The target was an Hpt domain-containing protein from an unclassified Psychrosphaera, possibly represented by a single domain.

Target sequence: MAIDGISQIDGFDTGLGIKNCMDDESLYLSIVGMYVTQLKQNVIDLQAQFDLSDWESYGKTCHSIKGASASVGAVKIQQESSVLEAAGKNSDELTISDLHNEFLQLLSTTYEALESL

Starting minibinder sequence: EPETYAEVVAALAEYAREILDDDGEKIAILLEQLLKEEADEEEAEQILASIINIVMNAMRNAKGKKRNDLKIVFSLLRKLIEMLEEAEEEEQ

Computed backbone of the complex, before any changes:
Amino acid sequence: MAIDGISQIDGFDTGLGIKNCMDDESLYLSIVGMYVTQLKQNVIDLQAQFDLSDWESYGKTCHSIKGASASVGAVKIQQESSVLEAAGKNSDELTISDLHNEFLQLLSTTYEALESL
Amino acid sequence: EPETYAEVVAALAEYAREILDDDGEKIAILLEQLLKEEADEEEAEQILASIINIVMNAMRNAKGKKRNDLKIVFSLLRKLIEMLEEAEEEEQ
């Protein structure tokens, strides 16, 4: 997995992510690898939470995604997870239902792209 | 100066509790789970990712003295990650 490859993924700011790792590129790559593992589990958890109408847990999972995304510089996922975190906190089922499938598609497409590098 | 895996984990748990209050306790619990070796490699990566997320989030929000204190926690986290990566390489 190379920095240039990650930078080509839509919504990734590797400059920001490396800065968050105190300019340690090796650490950044390790953290991105762990981010892939987290996203796979997040997709599973969000679908289960959505099916159970567990909006509180849904919001908490989105909060976790937001933090991890900020760390690696995944700014698009960070922004979308922030919206869904707020919707979960407010039990805003309509917003979650409108965005849920597209959000999971974004997460899945992203971890698939990272794995292909 | 060499440090053992157990020493790094103990130091990380101690400083996390001291500096991060409730978040530090979450980190310490996750570290205990990681040490028990009941998790497979995928589970261990998820546990470590959770610890990283907490530390990195605290680092972004920290100001002044707390930010400097968190550099110690960050340094220990980096060392833990390095040790775990070395252990994986030896198994392969």
């Amino acid at each position: 997995m190379a920095i240039d490859g990650i930078s080509q993924i839509d919504g990734f700011d590797t400059g920001l992510g490396i800065k968050n790792c105190m300019d340690d590129e090796s650490l950044y790559l390790s953290i991105v690898g762990m981010y892939v593992t987290q996203l796979k589990q997040n997709v599973i958890d969000l679908q289960a939470q959505f099916d159970l109408s567990d909006w509180e847990s849904y919001g908490k999972t989105c909060h976790s995604i937001k933090g991890a995304s900020a760390s690696v510089g995944a700014v698009k996922i960070q922004q979308e997870s922030s919206v869904l975190e707020a919707a979960g906190k407010n039990s805003d089922e309509l917003t979650i239902s409108d965005l849920h499938n597209e959000f999971l598609q974004l997460l899945s497409t992203t971890y698939e792209a990272l794995e292909s590098l | 100066e060499p440090e053992t895996y157990a020493e790094v984990v103990a130091a990380l748990a101690e400083y996390a509790r001291e500096i991060l209050d409730d978040d530090g306790e979450k980190i310490a619990i996750l570290l205990e789970q990681l040490l028990k070796e009941e998790a497979d490699e995928e589970e261990a990566e998820q546990i470590l990712a959770s610890i990283i997320n907490i530390v990195m989030n605290a680092m972004r929000n920290a100001k002044g003295k707390k930010r400097n204190d968190l550099k110690i926690v960050f340094s220990l986290l980096r060392k833990l990650i390095e040790m775990l990566e070395e252990a994986e390489e030896e198994e392969q």

All structures and outcomes described here were predicted by computation, and none was measured in an assay.

The first mutant changed alanine 49 to leucine in the binder's third helix, where Ala49 only grazed the target's Met34 and Gln38. For binding to the target, the mutation was predicted to be beneficial. Leu49 packed against both residues and also reached the target's Ala68, probably because its larger nonpolar side chain filled space that a methyl group had left open. This mutant became the working design.

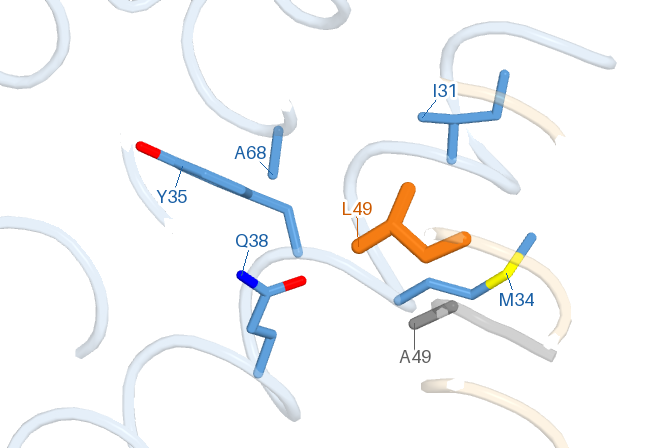
Alanine 49 to leucine, with the old side chain in gray, the new one in orange, and target residues including Met34, Tyr35, Gln38 and Ala68 in blue. Each close-up shows one of several predicted models, with close polar atoms joined by dashes; only those that persist from model to model count as bonds in the text.

The next mutant combined alanine 6 to proline, in the first helix, with glutamine 46 to isoleucine, in the third. Ala6 had no persistent contact with the target, while Gln46 brushed its Gln38 and Gln41. What the pair did was boost predicted binding, and both mutations were kept. Ile46 lay against the target's Thr37, Gln38 and Gln41, and binder Leu49 gained a contact with target Tyr35. Pro6 stayed off the interface. Packing of isoleucine against the carbon portions of those polar side chains was a plausible explanation, although neither mutation was tested alone.

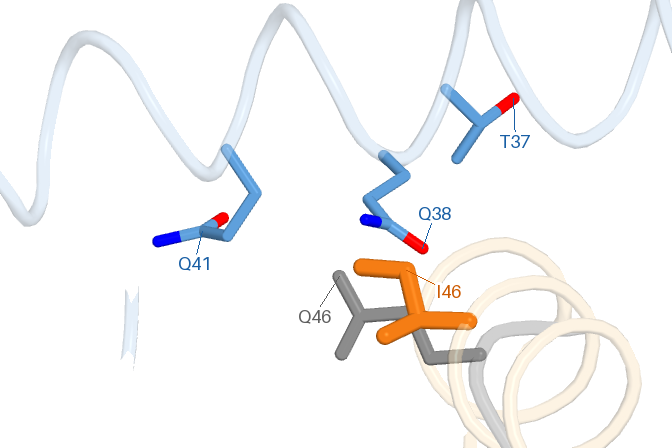
Glutamine 46 to isoleucine, beside target Thr37, Gln38 and Gln41.

Further along the third helix, methionine 56 was changed to glutamine. Met56 had rested on the target's Asn20 and Cys21. Where this mutation was made, the binder's modelled affinity climbed. Gln56 still packed against Asn20 and formed hydrogen bonds to its backbone and to target Ser71, suggesting that this site suited a polar group able to reach both. Binder Asn53 also gained a hydrogen bond to the backbone of target Gly67, although binder residues 49, 52 and 53 each lost some packing. The glutamine was carried forward.

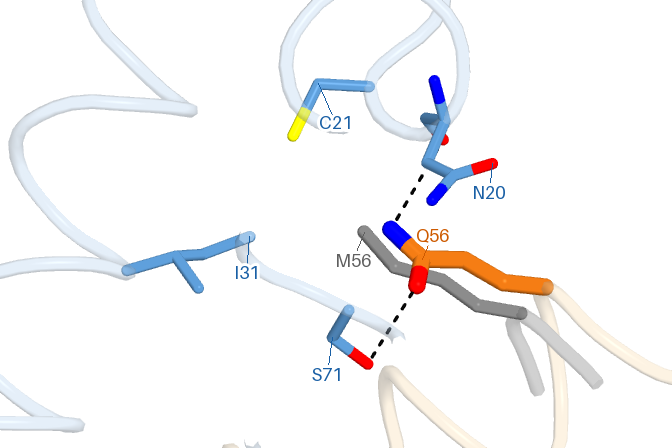
Methionine 56 to glutamine, with target Asn20, Cys21, Ile31 and Ser71.

Leucine 48 to methionine was then paired with arginine 78 to leucine. Leu48, in the third helix, touched target Met34, and Arg78, in the fourth, formed a salt bridge with target Asp24. Given these mutations, predicted binding dropped, and neither was kept. Met48 still touched Met34, while Leu78 exchanged the salt bridge for contact with target Leu27. The cost could have come from either position, so the missing salt bridge could not be taken as the cause.

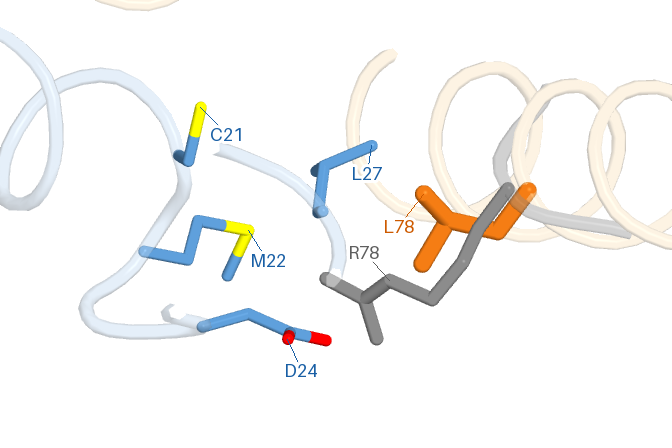
Arginine 78 to leucine, with target Cys21, Met22, Asp24 and Leu27.

Another mutant changed glutamine 56 to threonine, replacing the side chain that bonded to the target's Ser71 and Asn20 backbone. This mutation tended to worsen computed binding, so Gln56 stayed. Thr56 kept the bond to Ser71 and the packing on Asn20 but lost the backbone bond, presumably because it was too short. Among other shifts, binder Met59 and Lys71 lost contact with target Met22, which may also have contributed.

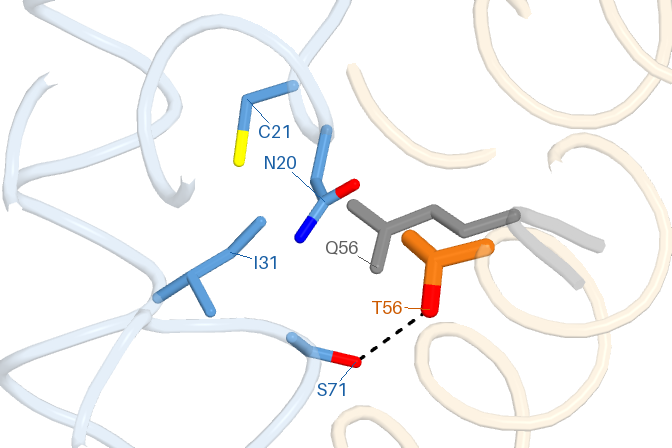
Glutamine 56 to threonine, with target Asn20, Cys21, Ile31 and Ser71.

Glutamate 45 to lysine, asparagine 53 to valine and arginine 78 to lysine were introduced together. In the third helix, Glu45 touched target Met34 and hydrogen-bonded to Thr37, while Asn53 bonded to the target's Ser71 and Gly67 backbone. Arg78 paired with target Asp24. The combination was predicted to benefit binding and became the working design. Lys45 packed against Met34 and Thr37, Val53 sat on Gly67, and Lys78 kept the salt bridge while adding target Leu27. Binder Leu49 also regained target Gln38. Better packing may have outweighed the lost hydrogen bonds, but no single mutation could be credited.

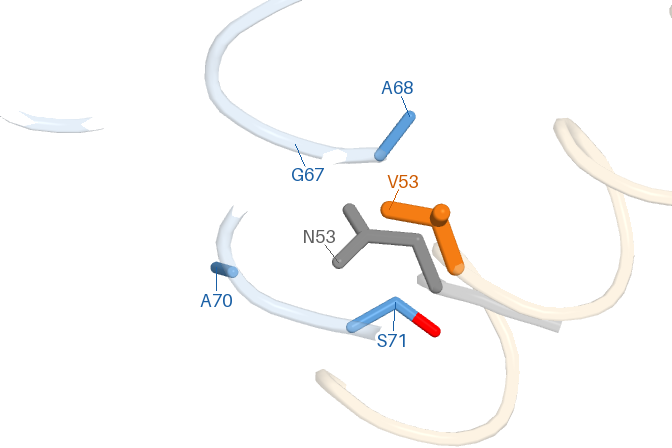
Asparagine 53 to valine, with target Gly67, Ala68, Ala70 and Ser71.

In the fourth helix, phenylalanine 74 was changed to leucine. The ring of Phe74 had covered the target's Cys21, Met22 and Leu27. In essence, the mutation left predicted binding as it was. Leu74 retained only the Leu27 contact, while binder Lys78 added packing on target Asp24. A smaller hydrophobic residue thus appeared adequate, but the working design kept Phe74.

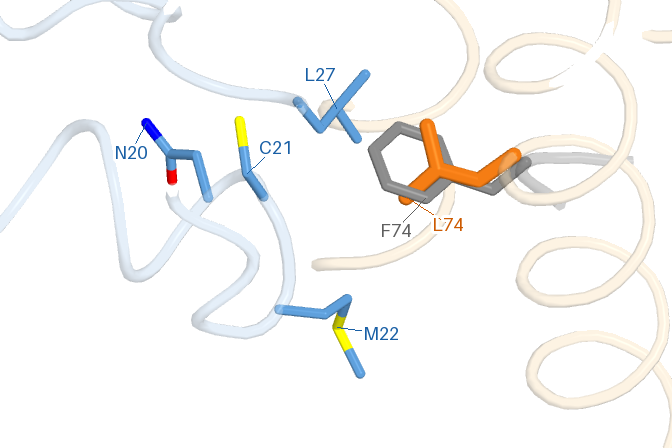
Phenylalanine 74 to leucine, with target Asn20, Cys21, Met22 and Leu27.

Leucine 84 to phenylalanine altered a fourth-helix residue that had no lasting contact with the target. With this mutation in place, modelled affinity was preserved. Phe84 did not engage the target either, which probably explained the result, although binder Leu48 picked up a contact with target Met34. The mutation was not adopted.

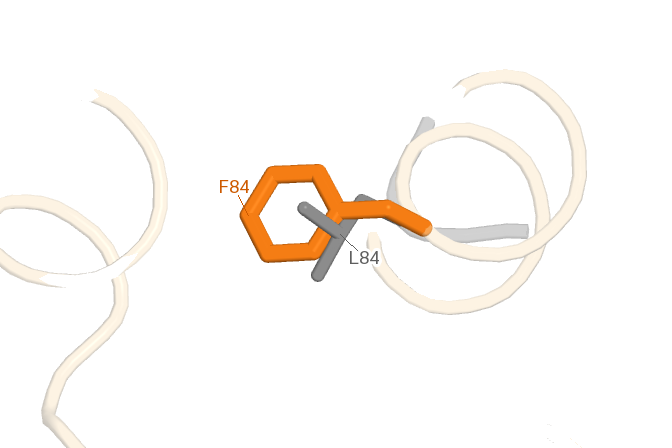
Leucine 84 to phenylalanine, with no target residue near enough to be drawn.

The next mutant carried glutamate 42 to lysine, leucine 49 to glutamine and isoleucine 52 to tyrosine, all in the third helix. Glu42 touched target Thr37, Leu49 nestled among target Met34, Tyr35, Gln38 and Ala68, and Ile52 met target Ile31. Given these changes, predicted binding fell steeply, and the mutant was discarded. It could not be placed reliably on the target, so its contacts were unknown. A polar amide at 49 or a bulky ring at 52 could have disrupted the nonpolar center of the interface, and an effect of the charge reversal at 42 could not be excluded.

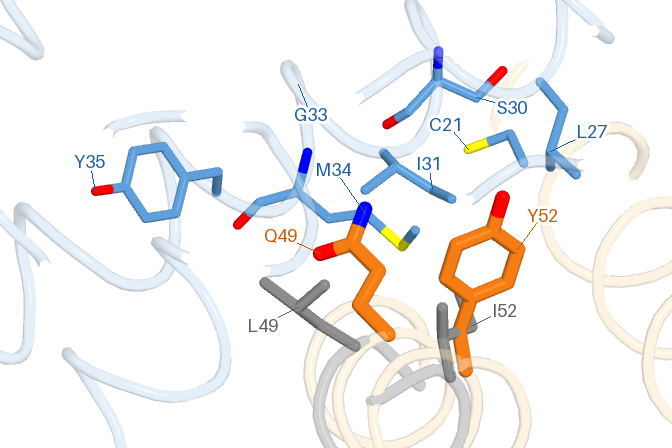
Leucine 49 to glutamine and isoleucine 52 to tyrosine, laid onto the earlier design's pose, with target residues including Leu27, Ile31, Met34 and Tyr35.

Glutamate 89, late in the fourth helix and without a stable partner on the target, was changed to alanine. For predicted binding, this was neutral. Ala89 likewise lay outside the interface, so the lost charge probably mattered little. A hydrogen bond appeared between binder Glu42 and target Thr37 without evident benefit, and the working design was unchanged.

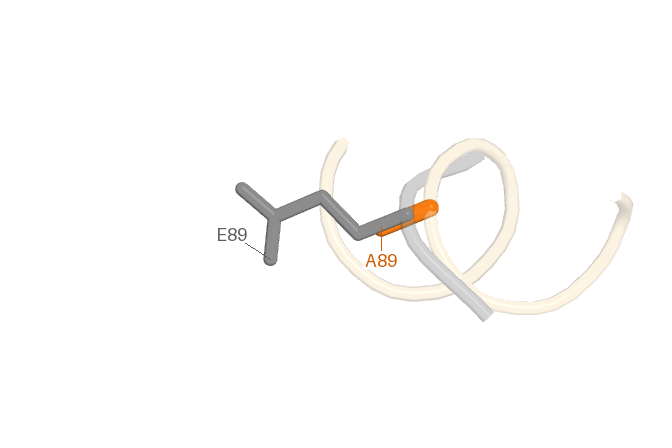
Glutamate 89 to alanine, with no target residue close enough to show.

Glutamate 42 to aspartate was combined with leucine 76 to alanine and alanine 87 to aspartate. Glu42 touched target Thr37, whereas the two fourth-helix residues made no regular contact. What these mutations did was leave computed binding where it had been, and they were not retained. Asp42 still reached Thr37 and the others remained off the interface, suggesting that a shorter side chain sufficed at this edge.

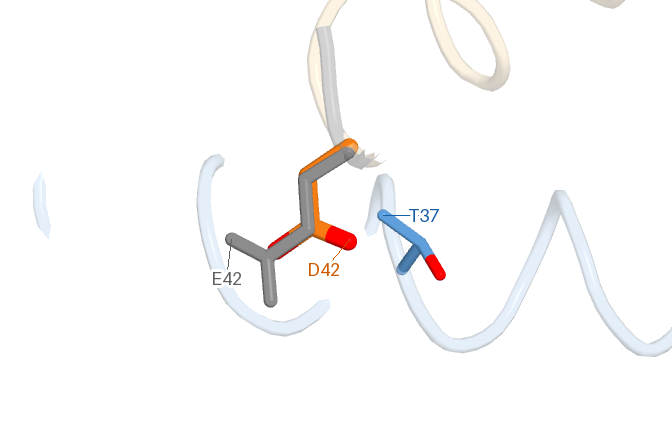
Glutamate 42 to aspartate, beside target Thr37.

Glutamine 56, with its hydrogen bonds to the target's Asn20 backbone and Ser71, was next changed to tryptophan. Where this mutation was made, predicted affinity fell sharply, and the glutamine was kept. Trp56 packed on target Asn20 and Ala70 and made a hydrogen bond to Asn20, but did not reproduce the glutamine's bonding pattern. Binder Met59 also lost target Met22, and binder Arg60 lost its bond to Asn20. The large, rigid ring probably fitted this polar site poorly and disturbed its neighbors.

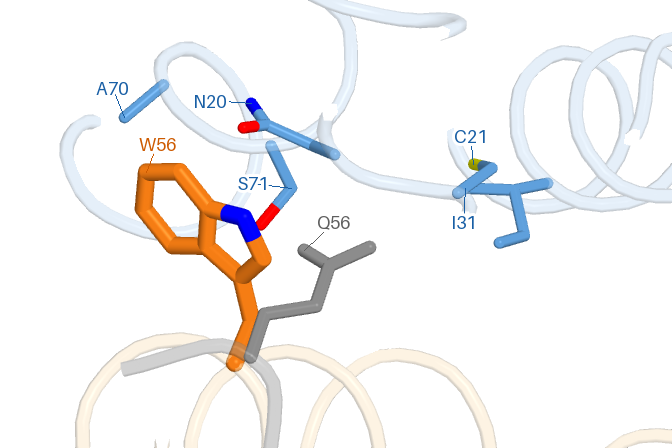
Glutamine 56 to tryptophan, with target residues including Asn20, Ala70 and Ser71.

Methionine 83 to lysine and leucine 84 to phenylalanine changed adjacent fourth-helix residues, neither in sustained contact with the target. Modelled binding, given this pair, stayed level, probably because both new side chains also lay outside the interface. Binder Leu48 gained target Met34, while binder Arg60 lost its hydrogen bond to target Asn20. Neither mutation was carried forward.

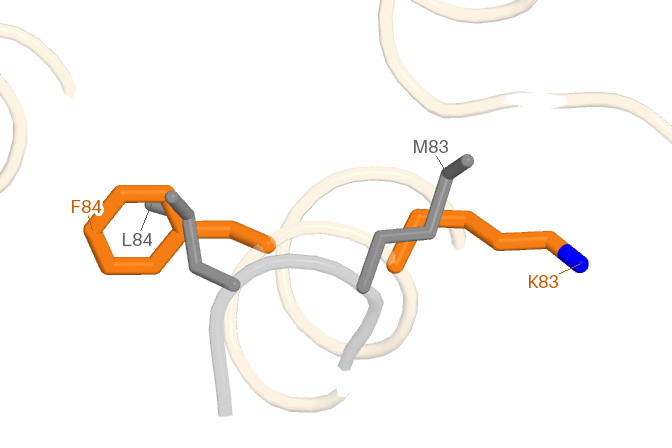
Methionine 83 to lysine and leucine 84 to phenylalanine, with no target residue near enough to be drawn.

Alanine 28 to isoleucine, in the second helix, was tested with leucine 76 to alanine, in the fourth. Neither original residue consistently touched the target. The pair tended to leave predicted binding alone and was set aside. The replacements formed no lasting contacts either, which suggested that side-chain size at these positions had little bearing on the interface.

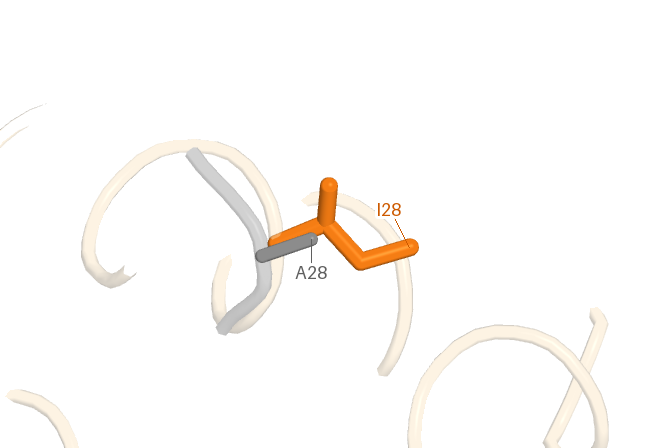
Alanine 28 to isoleucine, with no target residue close enough to show.

Lysine 78 was then changed to alanine. Lys78 had formed a salt bridge with target Asp24 and leaned on target Leu27. For binding, the mutation was predicted to be neutral, and the lysine stayed. Ala78 kept the Leu27 contact without the salt bridge, implying that the charge pair was dispensable in this design. The earlier decline with Met48 and Leu78 might therefore have had a cause other than the lost charge.

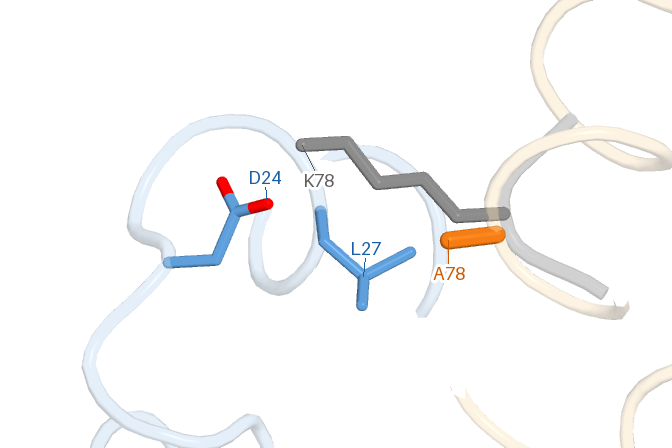
Lysine 78 to alanine, with target Asp24 and Leu27.

Lysine 45 to glutamine was paired with isoleucine 52 to threonine. Lys45 lay across target Met34 and Thr37, and Ile52 against target Ile31. Their joint effect was to reduce predicted binding severely, and both were rejected. No dependable bound arrangement emerged from which to read contacts. This mutant and the earlier one containing Tyr52 both replaced Ile52 and both fared very poorly, hinting that Ile31 needed an aliphatic partner, though neither isolated that position.

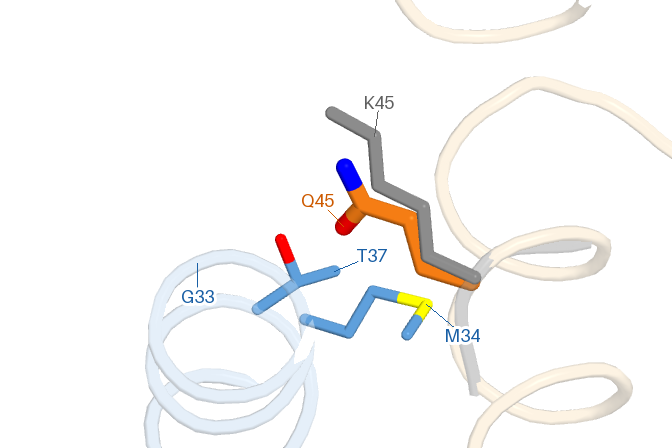
Lysine 45 to glutamine, laid onto the earlier design's pose, with target Gly33, Met34 and Thr37.

Isoleucine 46 to leucine and arginine 60 to glutamine were made together in the third helix. Ile46 contacted target Thr37, Gln38 and Gln41, and Arg60 hydrogen-bonded to target Asn20. With both mutations, expected affinity was preserved. Leu46 held Thr37 and Gln38 but not Gln41, and Gln60 had no stable partner, so the lost contacts seemed to be of minor importance. The working design remained as it was.

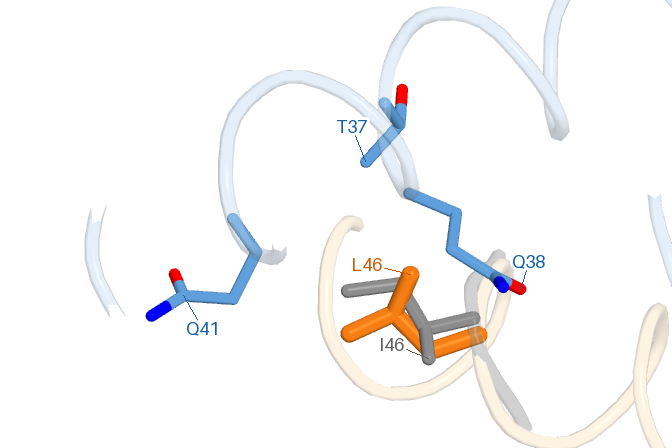
Isoleucine 46 to leucine, with target Thr37, Gln38 and Gln41.

Another mutant joined leucine 49 to threonine with phenylalanine 74 to methionine. Leu49 contacted target Met34, Tyr35, Gln38 and Ala68, while Phe74 contacted target Cys21, Met22 and Leu27. Given these mutations, computed binding dropped greatly, and neither was kept. The complex was too uncertain for new contacts to be assigned. Because position 74 had tolerated leucine, the short, polar Thr49 was the likelier cause, although Met74 may have shared in the loss.

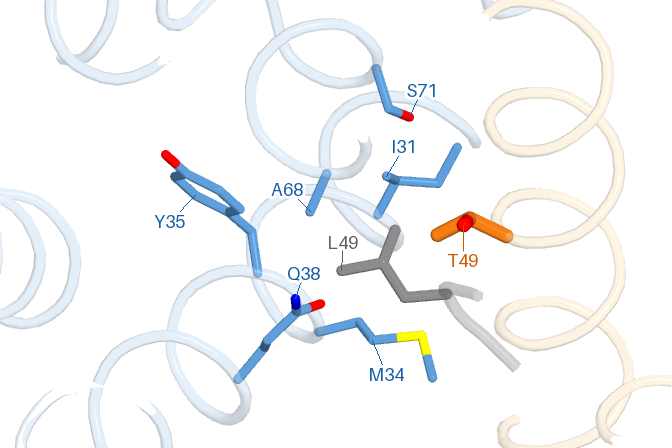
Leucine 49 to threonine, with target residues including Met34, Tyr35, Gln38 and Ala68.

Lysine 78 to arginine restored the starting residue at the position that contacted target Asp24 and Leu27. This mutation tended to leave modelled binding alone and was not adopted. Arg78 made the same salt bridge and packing contact, so the two basic residues appeared interchangeable. The earlier gain that accompanied Lys78 thus probably owed more to Lys45, Val53 or both.

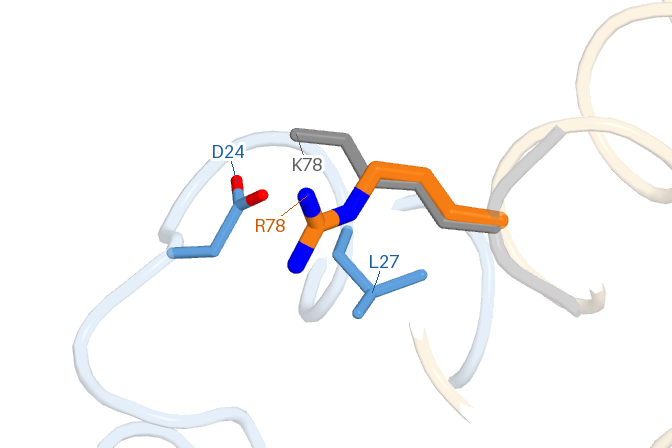
Lysine 78 to arginine, with target Asp24 and Leu27.

The best design overall was the sixth mutant, whose predicted binding was far better than that of the starting design and whose interface was modelled with confidence. It carried alanine 6 to proline, glutamate 45 to lysine, glutamine 46 to isoleucine, alanine 49 to leucine, asparagine 53 to valine, methionine 56 to glutamine and arginine 78 to lysine.

Final sequence: EPETYPEVVAALAEYAREILDDDGEKIAILLEQLLKEEADEEEAKIILLSIIVIVQNAMRNAKGKKRNDLKIVFSLLKKLIEMLEEAEEEEQ

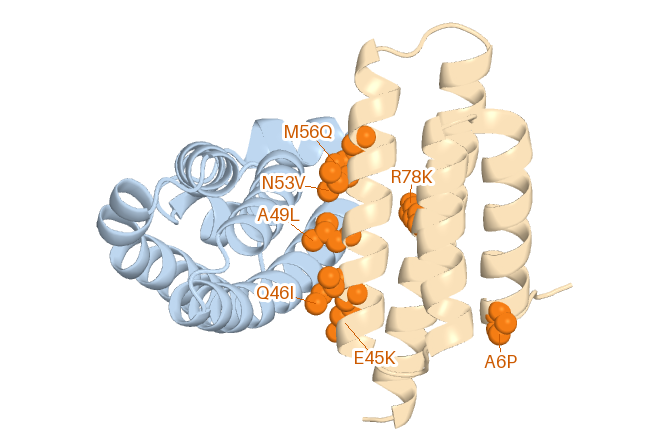
The whole final complex, with the target in pale blue, the binder in pale orange, and side chains that differ from the start as orange spheres.

Taken together, the predictions favored a binder that presented a largely nonpolar face of its third helix to the target, with a polar anchor toward one end. The clearest preferences were for leucine at 49, filling the space among target Met34, Tyr35, Gln38 and Ala68, and for glutamine at 56, linking the target's Asn20 backbone and Ser71. Evidence from combined mutations also supported isoleucine at 52 against target Ile31, isoleucine or leucine at 46 against target Thr37 and Gln38, and the pairing of lysine at 45 with valine at 53.

The fourth helix supplied further contacts and was more tolerant where tested. Position 74 accepted phenylalanine or leucine against target Leu27, and position 78 accepted lysine, arginine or alanine. Binder Met59, Lys71, Ile81 and Glu85 also touched the target but were never varied, and mutants confined to positions outside the interface offered no predicted gain. The predictions argued against replacing Gln56 with a shorter, nonpolar or bulky aromatic residue and, less directly, against combining Met48 with Leu78, placing small or polar residues at 49, or placing polar or aromatic ones at 52.